# Remodelling Heavy and Light Chain Contacts on an FtsK Gamma Domain

The target is the FtsK gamma domain-containing protein from Dehalococcoidia bacterium.

Target sequence: MERCEPTALPELVVSFEDTSDADGSISNSNNGDSLFEQAASLAHSQKTLSVSLLQRRLRIGYPRAARLMDELEDEGIVGAGEPGKPRPVL

Starting design, an antibody Fv with each chain numbered sequentially from its first residue: VH: EVQLQQSGAELVRAGSSVKMSCKASGYTFTSSNFNWVKQRPGQGLEWIGYILLKYGYSKYNEKFKGKTTLTVDKSSSTAYMQLRSLTSEDSAVYFCARLHVSGPYFYFDYWGQGTTLTVSS VL: DISMTQGTSSLSARLGDRVTISCRASQDISNKLNWYQQKPDGTVSLLIYYASNLQSGVPSRFSGSGSGTDYSLTISTLEQEDIATYFCQQYIQLPYTFGGGTKLEIK

This is the structural model for those sequences.
């Protein structure tokens, strides 16, 4: 198995996933929001949460992980943070 | 104006269940984190848990996990709390409250009027 | 769980007095502390957030202070409408926990 190096610089925008299609649950969805539930559960097991951790654990791309992080903030599960830095988890 | 309108007082027998409601009005529904808080007569406040209107995701205080079930109805912007196997220890006023999040600030900015539950033996 | 202790459960003071209500956390909560007021009719509202920030619409006679484990709510000049029970609350971690409350009465 070859270790995959991170992509060089983050792409500015262009995300295959920035369409408003269902970013629904990928693995064990039971109500279409399974990915969010997995993210929220992961958050509560951490002191801080990063976009990269979401990417690795949920096996999703950066645009979807970033959107998920914003949703966690909007719902009050994580606080605001500096770009590129881990967010505090409540 | 934001309002959290809770259901009316309940008198129920020990051993039964009760379900109370908290209806939100007066703001957008992009994010609503409904929290439930118990206050026994003459005593302090205990956090029960929260539920997210958008996702139905809930998180409970471990003390209340076997006692409570939180649900939501997105179409009416209403949160529900069911209490089961009622005992006199469950007699209290129950509040719903909205969590506000802004940067490092987390606080309950709006509270319902409370629902009084009396459990009779 | 983080226990929150308010030094007194009941406090009597005269109109115009300076009143201070204390709150101690069982561990450092890094100013992640709010103060709530519960009026005699049972209604609850936010007074102070993040230890010292005054919520919009709250009279300036209210102030909050403290750090680490020790926090205080002060009413500089007590007024009749300040009859209420005051609760501190930490939010550094779940479960959120509240102090036992301090009931303020005017003598």
């Amino acid at each position: 198995m070859e270790r995959c190096e991170p992509t060089a610089l983050p792409e500015l925008v262009v995300s295959f996933e920035d369409t408003s299609d269902a970013d629904g649950s990928i693995s064990n969805s039971n109500n279409g929001d399974s990915l969010f539930e997995q993210a929220a559960s992961l958050a509560h097991s951490q002191k801080t949460l990063s976009v990269s951790l979401l990417q690795r654990r949920l096996r999703i791309g950066y645009p979807r992980a970033a959107r998920l992080m914003d949703e966690l903030e909007d719902e009050g599960i994580v606080g605001a943070g500096e770009p590129g830095k881990p967010r505090p988890v409540l | 104006e934001v309002q959290l309108q809770q259901s009316g007082a309940e008198l129920v027998r020990a051993g039964s269940s009760v379900k109370m409601s908290c209806k939100a009005s007066g703001y957008t529904f992009t994010s609503s984190n409904f929290n439930w808080v118990k206050q026994r007569p003459g005593q302090g406040l205990e956090w029960i848990g929260y539920i997210l209107l958008k996702y139905g995701y809930s998180k409970y205080n471990e003390k209340f996990k076997g006692k409570t079930t939180l649900t939501v109805d997105k179409s009416s912007s209403t949160a529900y709390m069911q209490l089961r196997s009622l005992t006199s220890e469950d007699s209290a006023v129950y509040f719903c409250a909205r969590l506000h999040v802004s940067g490092p600030y987390f606080y309950f900015d709006y509270w319902g009027q409370g629902t009084t539950l009396t459990v009779s033996s | 769980d983080i226990s929150m202790t308010q030094g007194t459960s009941s406090l009597s003071a005269r109109l115009g007095d300076r009143v201070t209500i204390s709150c101690r956390a069982s561990q450092d909560i890094s100013n992640k502390l709010n103060w709530y007021q519960q009026k005699p009719d049972g209604t609850v509202s936010l007074l102070i957030y993040y230890a010292s920030n005054l919520q919009s619409g709250v009279p300036s006679r209210f102030s909050g202070s403290g750090s680490g484990t020790d926090y205080s709510l002060t009413i500089s000049t007590l007024e009749q409408e300040d009859i209420a029970t005051y609760f501190c609350q930490q939010y550094i971690q779940l479960p959120y926990t509240f102090g036992g409350g301090t009931k303020l009465e005017i003598k």

Every structure and every binding outcome described here came from computation; none was measured in a laboratory.

## Round 1: heavy N33L, Y55I and K59R

Three heavy-chain replacements, N33L in CDR-H1 with Y55I and K59R in CDR-H2, were made together in the starting design, and the result scored far below it. The starting design was kept. Asn33 had hydrogen-bonded to the backbone of target Glu75. Tyr55 had lain against target Asp33, Phe36, Glu71 and Glu75, with a hydrogen bond to Glu71, and Lys59 had rested on target His44. The model found no reliable placement for the variant. A likely factor is lost polarity, since neither leucine nor isoleucine has a side chain that can hydrogen-bond, but the three effects cannot be separated.

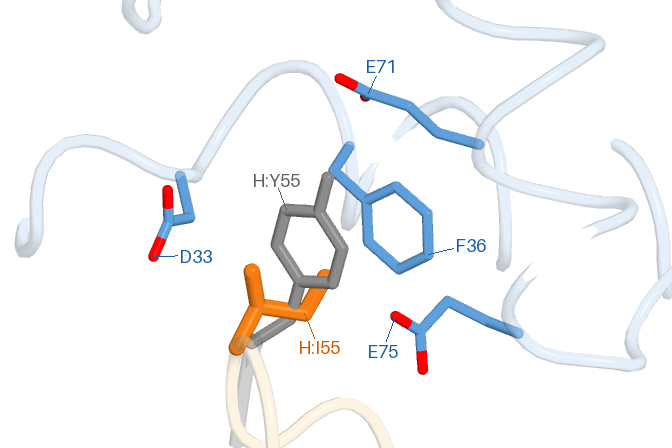
Heavy Y55I beside target Asp33, Phe36, Glu71 and Glu75, with the old side chain gray, the new one orange, the target's residues blue, and the variant laid onto the earlier design's pose. In every panel, a dashed line is a polar contact in that particular model; only those that persist from model to model count as bonds in the text.

## Round 2: heavy S31W and G103T

S31W in CDR-H1 and G103T in CDR-H3 were tried as a pair, again on the starting design. By the model, the pair was less likely to bind, and the starting design stayed in place. Ser31 had made only light contact with target Asp74 and Glu75, and Gly103 had just reached target Ala80. Neither new side chain could be placed reliably. Tryptophan is far bulkier than serine, so crowding is a possible reason, though the pair does not show which replacement mattered.

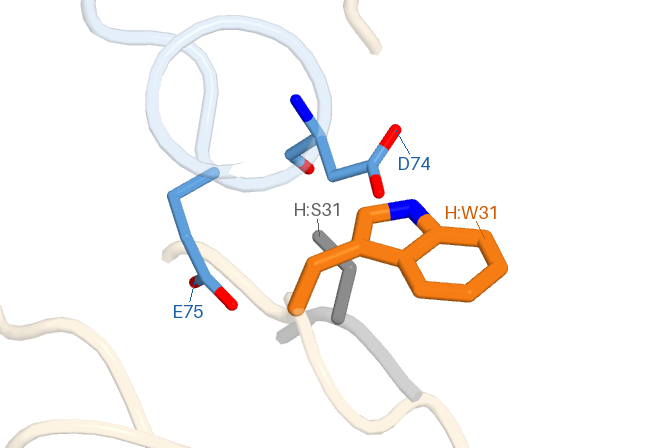
Heavy S31W near target Asp74 and Glu75, with the variant laid onto the earlier design's pose.

## Round 3: heavy Y55E

Y55E, a single replacement in CDR-H2, lowered the predicted affinity of the starting design by a wide margin and was not carried forward. Tyr55 had offered the target both an aromatic face and a hydrogen bond, in a neighborhood containing Asp33, Glu71 and Glu75. Glutamate brings a negative charge to that acidic patch. Repulsion is a plausible reason for the drop in this version of the binder, although without a dependable pose it could not be seen directly.

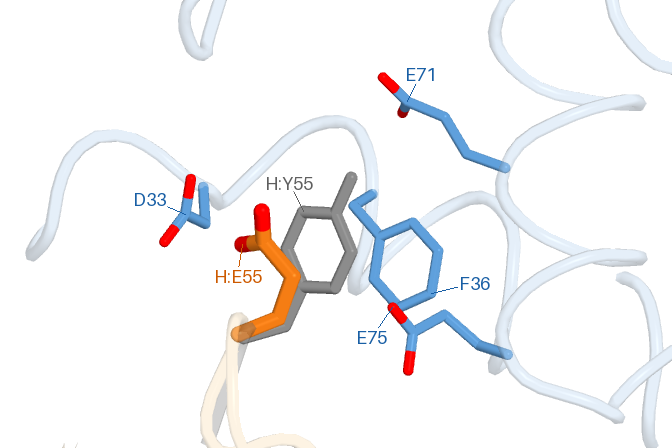
Heavy Y55E among target Asp33, Phe36, Glu71 and Glu75, with the variant laid onto the earlier design's pose.

## Round 4: heavy K54R and F106R, light Y96R

This round combined K54R in CDR-H2, F106R in CDR-H3 and Y96R in light CDR-L3. The combination scored above the starting design and became the best design so far. Phe106 had packed against target Gly76, Gly79 and Leu90. Arg106 still covered Gly76 and Leu90, and added a hydrogen bond to the backbone of Val78. Arg54 and light Arg96 made only slight contacts, with Glu75 and Gly76 respectively, while Tyr55 gave up its packing on Asp33. The new bond at 106 may have helped, as arginine is polar where phenylalanine is not, but the gain belongs to all three replacements jointly.

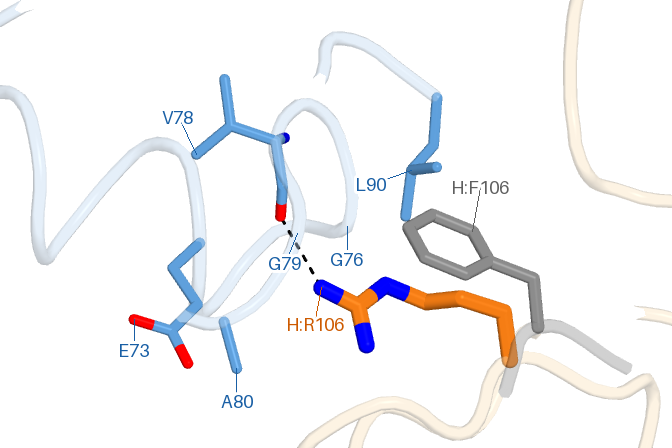
Heavy F106R near target Glu73, Gly76, Val78, Gly79, Ala80 and Leu90.

## Round 5: heavy R106H and light I92V

R106H in CDR-H3 was joined by I92V in light CDR-L3. Predicted affinity increased, and both replacements were carried forward. On contacts alone this was not an obvious gain: His106 only grazed Gly76, Val78, Gly79 and Leu90, without arginine's hydrogen bond, and light Val92 touched Leu90 lightly, much as isoleucine had. Around them, Tyr50 exchanged its hydrogen bond to His44 for one to the backbone of Leu90, Leu52 gained packing on Ile77, and Tyr55 regained Asp33 but lost its hydrogen bond to Glu71. Tyr57 also left Glu37. These mixed changes do not settle why the score rose.

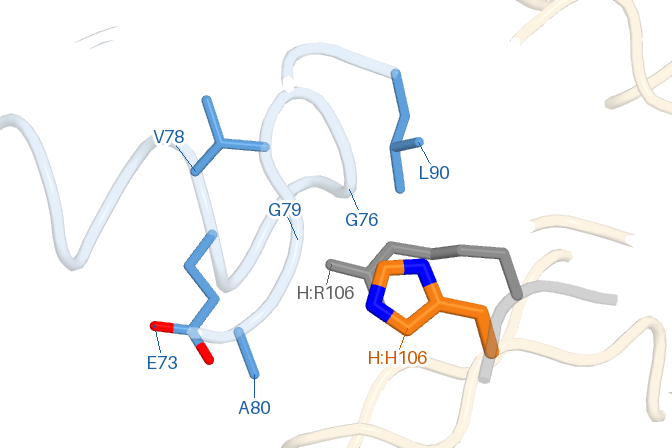
Heavy R106H near target Glu73, Gly76, Val78, Gly79, Ala80 and Leu90.

## Round 6: heavy Y55E

Y55E was tested again, now on the improved background, and scored about level with the best design so far, which was retained. Tyr55 had been lying against Asp33, Phe36 and Glu75. Glu55 kept Phe36 and hydrogen-bonded to target Ser34, but sat close to the like-charged Glu37. The binder also settled differently: Ser32 now hydrogen-bonded to Glu75, Tyr50 regained a bond to His44, and Leu52 lost Ile77. The new polar contacts may have offset the unfavorable charge, which would make the cost of glutamate here depend on its surroundings.

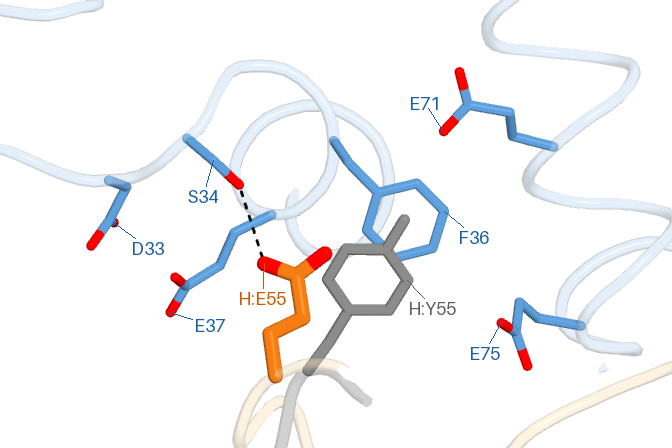
Heavy Y55E near target Asp33, Ser34, Phe36, Glu37, Glu71 and Glu75.

## Round 7: heavy Y50R

Y50R, in CDR-H2, scored far below the best design so far and was dropped. Arginine kept tyrosine's hydrogen bond to the backbone of Leu90, so that bond alone was evidently not enough. The binder moved on the target, and its neighbors paid: Asn33 lost its bond to the backbone of Glu75, and Leu52 came away from Phe36 and Glu75. New contacts from Tyr55 to Glu37, Tyr57 to Ser41 and the backbone of Ser58 to His44 did not compensate in the prediction. Arginine's greater length and its charge probably fit this spot poorly.

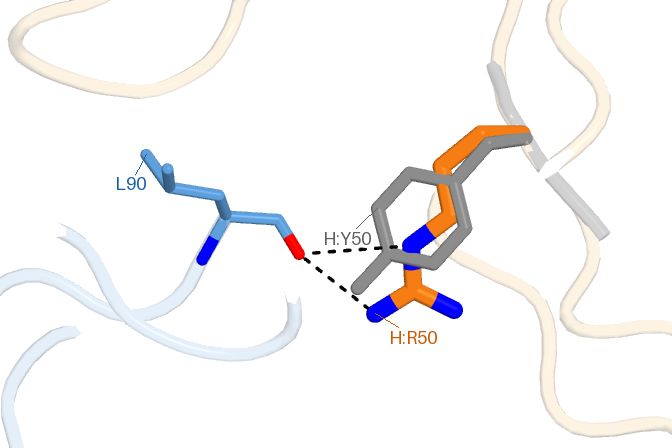
Heavy Y50R near target Leu90, with the old binder laid onto the new pose.

## Round 8: heavy G103K

G103K, a lone replacement in CDR-H3, was more likely to bind, by the model, and became the best design so far. Glycine had only brushed target Glu73 and Ala80. Lys103 formed salt bridges with Asp70 and Asp74, hydrogen-bonded to the backbone of Asp70 and packed along Glu73. Tyr50 also gained packing on Leu90, Tyr55 on Glu37 and Tyr57 on His44, while Leu52 lost Phe36 and Tyr55 lost Asp33 and Glu75. The simplest inference is opposite charge: a positive side chain met an acidic stretch of helix.

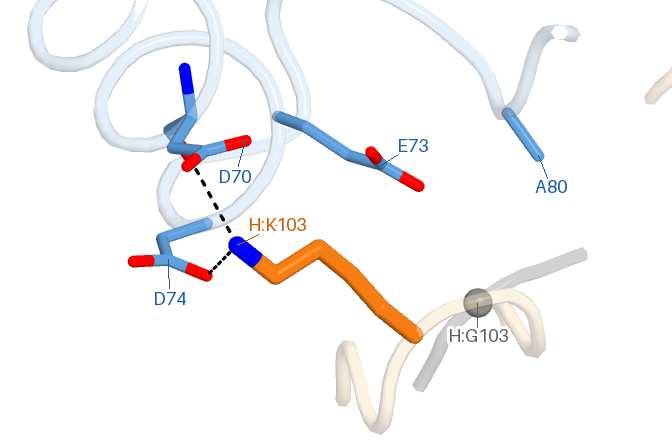
Heavy G103K near target Asp70, Glu73, Asp74 and Ala80.

## Round 9: heavy N33Q

N33Q, in CDR-H1, left the score essentially unchanged, so the best design so far stood. Glutamine carries the same amide group as asparagine on a slightly longer side chain, and it kept the hydrogen bond to the backbone of Glu75. Ser31 and Ser32 gained contacts with Glu75. Against that, Lys103 lost its salt bridge with Asp70, His106 its hydrogen bond to Glu73, and Val101 its packing on Glu73. The shared amide probably explains why the exchange was tolerated.

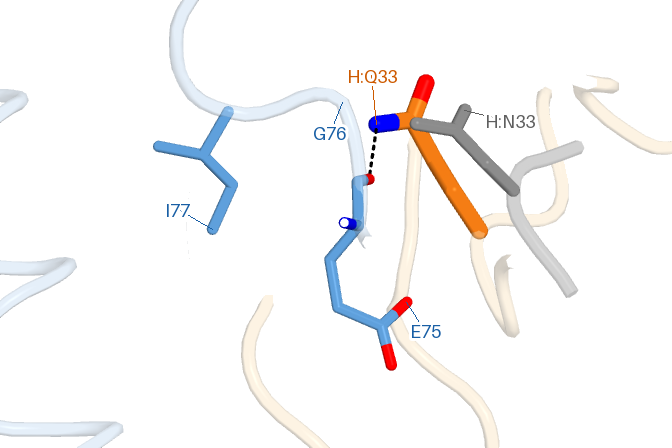
Heavy N33Q near target Glu75, Gly76 and Ile77.

## Round 10: heavy Y50D, L52I and P104L

Y50D and L52I in CDR-H2 were combined with P104L in CDR-H3, and predicted affinity decreased sharply. None was kept. Tyr50 had both packed on Leu90 and bonded to its backbone; Asp50 made no lasting contact with the target, nor did Leu104. Ile52 left Glu75 and Ile77 for His44 as the binder shifted, and Asn33 lost its bond to Glu75. Aspartate is smaller than tyrosine and has no aromatic ring, which may account for the lost hold on Leu90, but the blame remains shared.

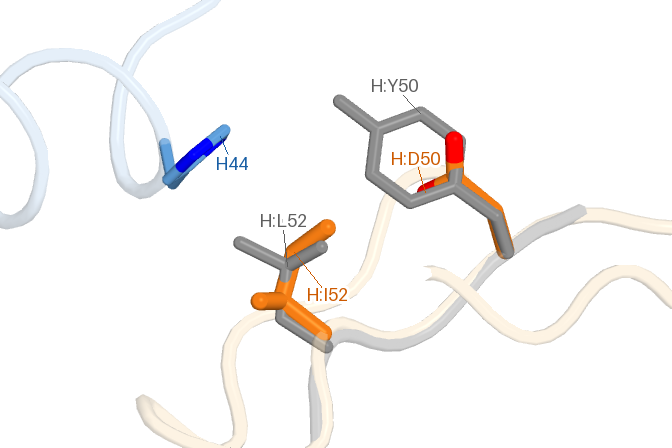
Heavy L52I and Y50D near target His44, with the old binder laid onto the new pose.

## Round 11: heavy L52H, R54H and Y55F

Three CDR-H2 replacements, L52H, R54H and Y55F, together scored far below the best design so far, which remained unchanged. Leu52 had packed on Glu75 and Ile77. His52 gained a hydrogen bond to Glu75 but lost Ile77. His54 no longer met the target, and Phe55 stayed on Phe36 while trading Glu37 for Glu75. Putting a polar ring where a greasy side chain had met Ile77 may have contributed, though the three cannot be untangled.

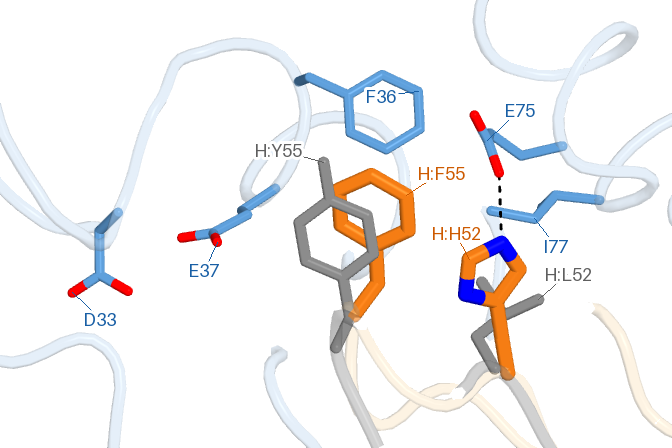
Heavy Y55F and L52H near target Asp33, Phe36, Glu37, Glu75 and Ile77.

## Round 12: heavy L52F, R54K and Y57R

L52F, R54K and Y57R, all in CDR-H2, made binding much less likely, by the model, and were set aside. Leu52 had covered Glu75 and Ile77, Arg54 had lightly met Glu75, and Tyr57 had packed against Ala40, His44 and Ile77. The variant had no dependable placement. One possible reason is that arginine put a charge where tyrosine had lain against the nonpolar Ala40 and Ile77; the larger Phe52 could equally have been at fault.

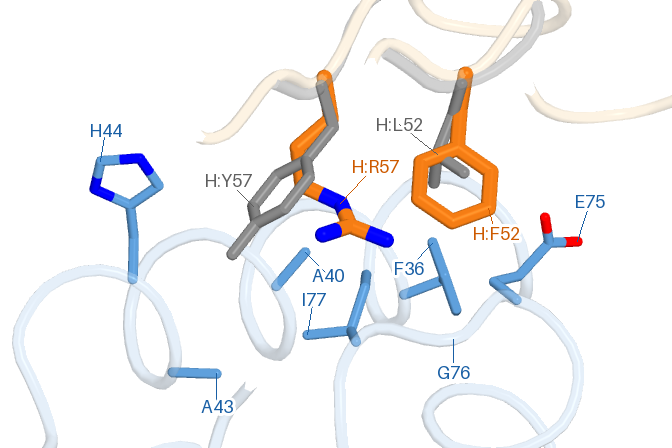
Heavy Y57R and L52F near target Phe36, Ala40, Ala43, His44, Glu75, Gly76 and Ile77, with the variant laid onto the earlier design's pose.

## Round 13: heavy Y50W and Y55G

Y50W and Y55G, both in CDR-H2, scored below the best design so far and were not adopted. Trp50 kept the hydrogen bond to the backbone of Leu90 but packed on Ile77 instead of Leu90. Gly55 had little left to offer Phe36 or Glu37. Arg54 partly filled in, with a salt bridge to Asp33 and packing on Phe36, which Leu52 also reached, while Lys59 lost His44. Glycine's missing side chain is a likely contributor, but the pair was not separated.

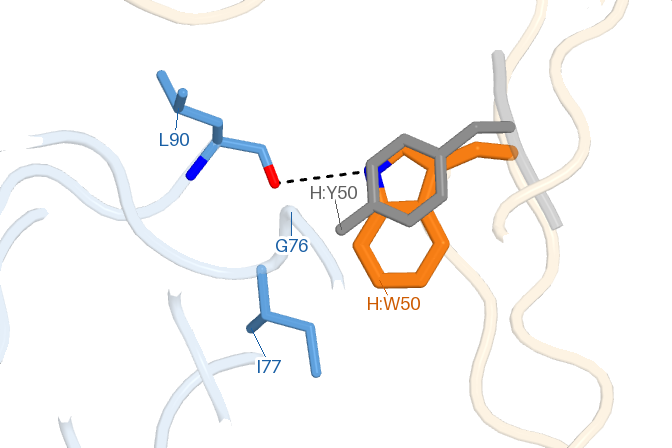
Heavy Y50W near target Gly76, Ile77 and Leu90.

## Round 14: heavy Y55V and Y57D, light L94K

Y55V and Y57D in CDR-H2, with L94K in light CDR-L3, brought a large fall in predicted affinity, and the best design so far was retained. The new side chains kept many contacts: Val55 lay on Asp33, Phe36 and Glu37, Asp57 packed on Ala40 and hydrogen-bonded to His44, and light Lys94 still covered Leu90. Arg54 even gained a salt bridge with Asp33. The clearest loss was at Tyr50, which let go of Leu90 entirely. The contacts do not reveal which replacement caused this.

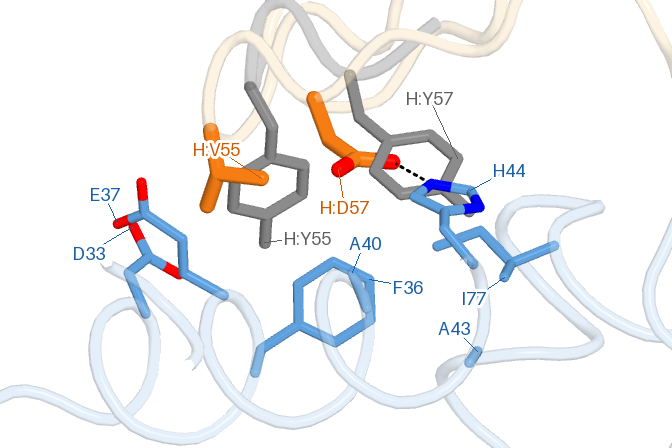
Heavy Y57D and Y55V near target Asp33, Phe36, Glu37, Ala40, Ala43, His44 and Ile77.

## Round 15: heavy L99Q

L99Q, in CDR-H3, scored far below the best design so far and was rejected. Leu99 had made only slight contact with target Gly76, so lost contact hardly explains so large a drop, and the variant had no dependable pose to examine. Perhaps the nonpolar leucine helped hold the binder's own loop in shape, a role for which polar glutamine would be less suited.

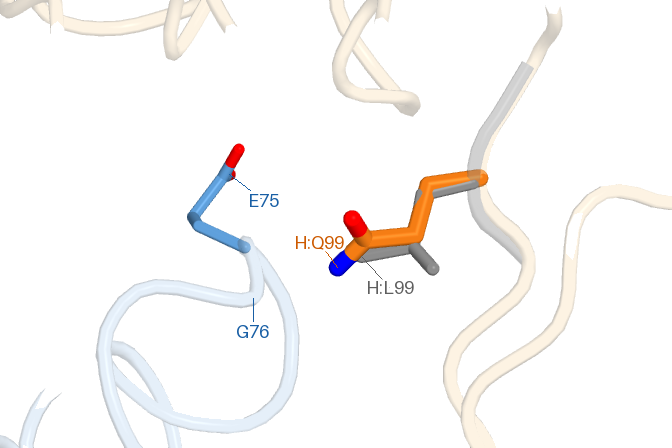
Heavy L99Q near target Glu75 and Gly76, with the variant laid onto the earlier design's pose.

## Round 16: light L94Q

L94Q, in light CDR-L3, was predicted to bind about as well as the best design so far, which was kept. Gln94 packed on Leu90 just as leucine had, and heavy Tyr55 gained packing on Glu75. Glutamine is close to leucine in size, which may be why the contact survived the change in polarity.

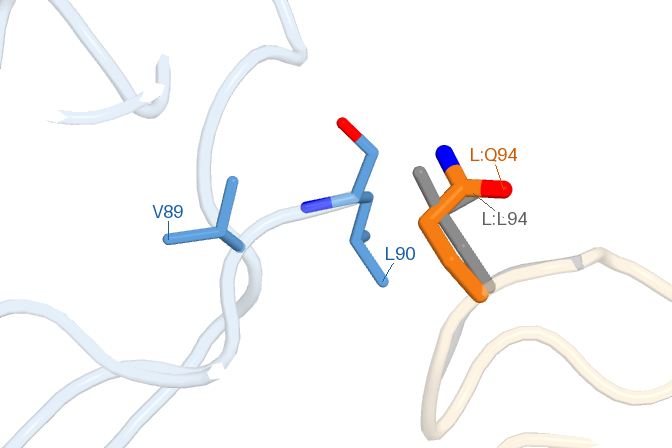
Light L94Q near target Val89 and Leu90, with the old binder laid onto the new pose.

## The best design overall

The highest-scoring design was the one reached in round 8. It carried heavy K54R, G103K and F106H with light I92V and Y96R, and scored far above the starting design.

Final design: VH: EVQLQQSGAELVRAGSSVKMSCKASGYTFTSSNFNWVKQRPGQGLEWIGYILLRYGYSKYNEKFKGKTTLTVDKSSSTAYMQLRSLTSEDSAVYFCARLHVSKPYHYFDYWGQGTTLTVSS VL: DISMTQGTSSLSARLGDRVTISCRASQDISNKLNWYQQKPDGTVSLLIYYASNLQSGVPSRFSGSGSGTDYSLTISTLEQEDIATYFCQQYVQLPRTFGGGTKLEIK

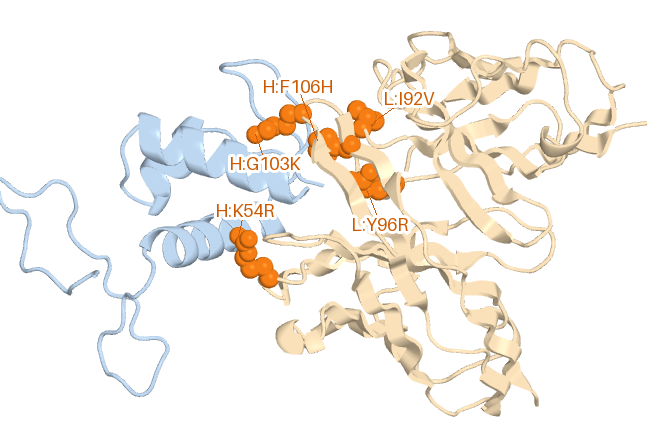
The whole final complex, with the target pale blue, the binder pale orange, and the side chains that differ from the start shown as orange spheres.

## What this target wants from a binder

The predictions favor a positive side chain at heavy 103, facing the target's Asp70, Glu73 and Asp74. This is the clearest lesson, because lysine was tested there alone.

At heavy 33 they favor an amide that can bond to the backbone of Glu75; asparagine and glutamine scored alike. At heavy 50 they favor tyrosine, which both packs on Leu90 and bonds to its backbone. Arginine alone was far worse despite keeping the bond, and tryptophan and aspartate each appeared in losing combinations.

Leucine at heavy 52 and tyrosine at 57 are the safer choices for covering Ile77, with Tyr57 also meeting Ala40 and His44. Every alternative lost, though always in company. Tyrosine also remains the best-supported choice at heavy 55, against Phe36 and Glu37, yet glutamate's effect there ranged from strongly harmful to neutral as the background changed.

Heavy 106 accepted arginine and then histidine within improving combinations, so a polar side chain appears welcome. Light 94 tolerated leucine or glutamine against Leu90.

The predictions advise against replacing heavy Leu99 with glutamine, even though it scarcely meets the target, and urge caution with a bulky residue at heavy 31, or with several changes at once in CDR-H2.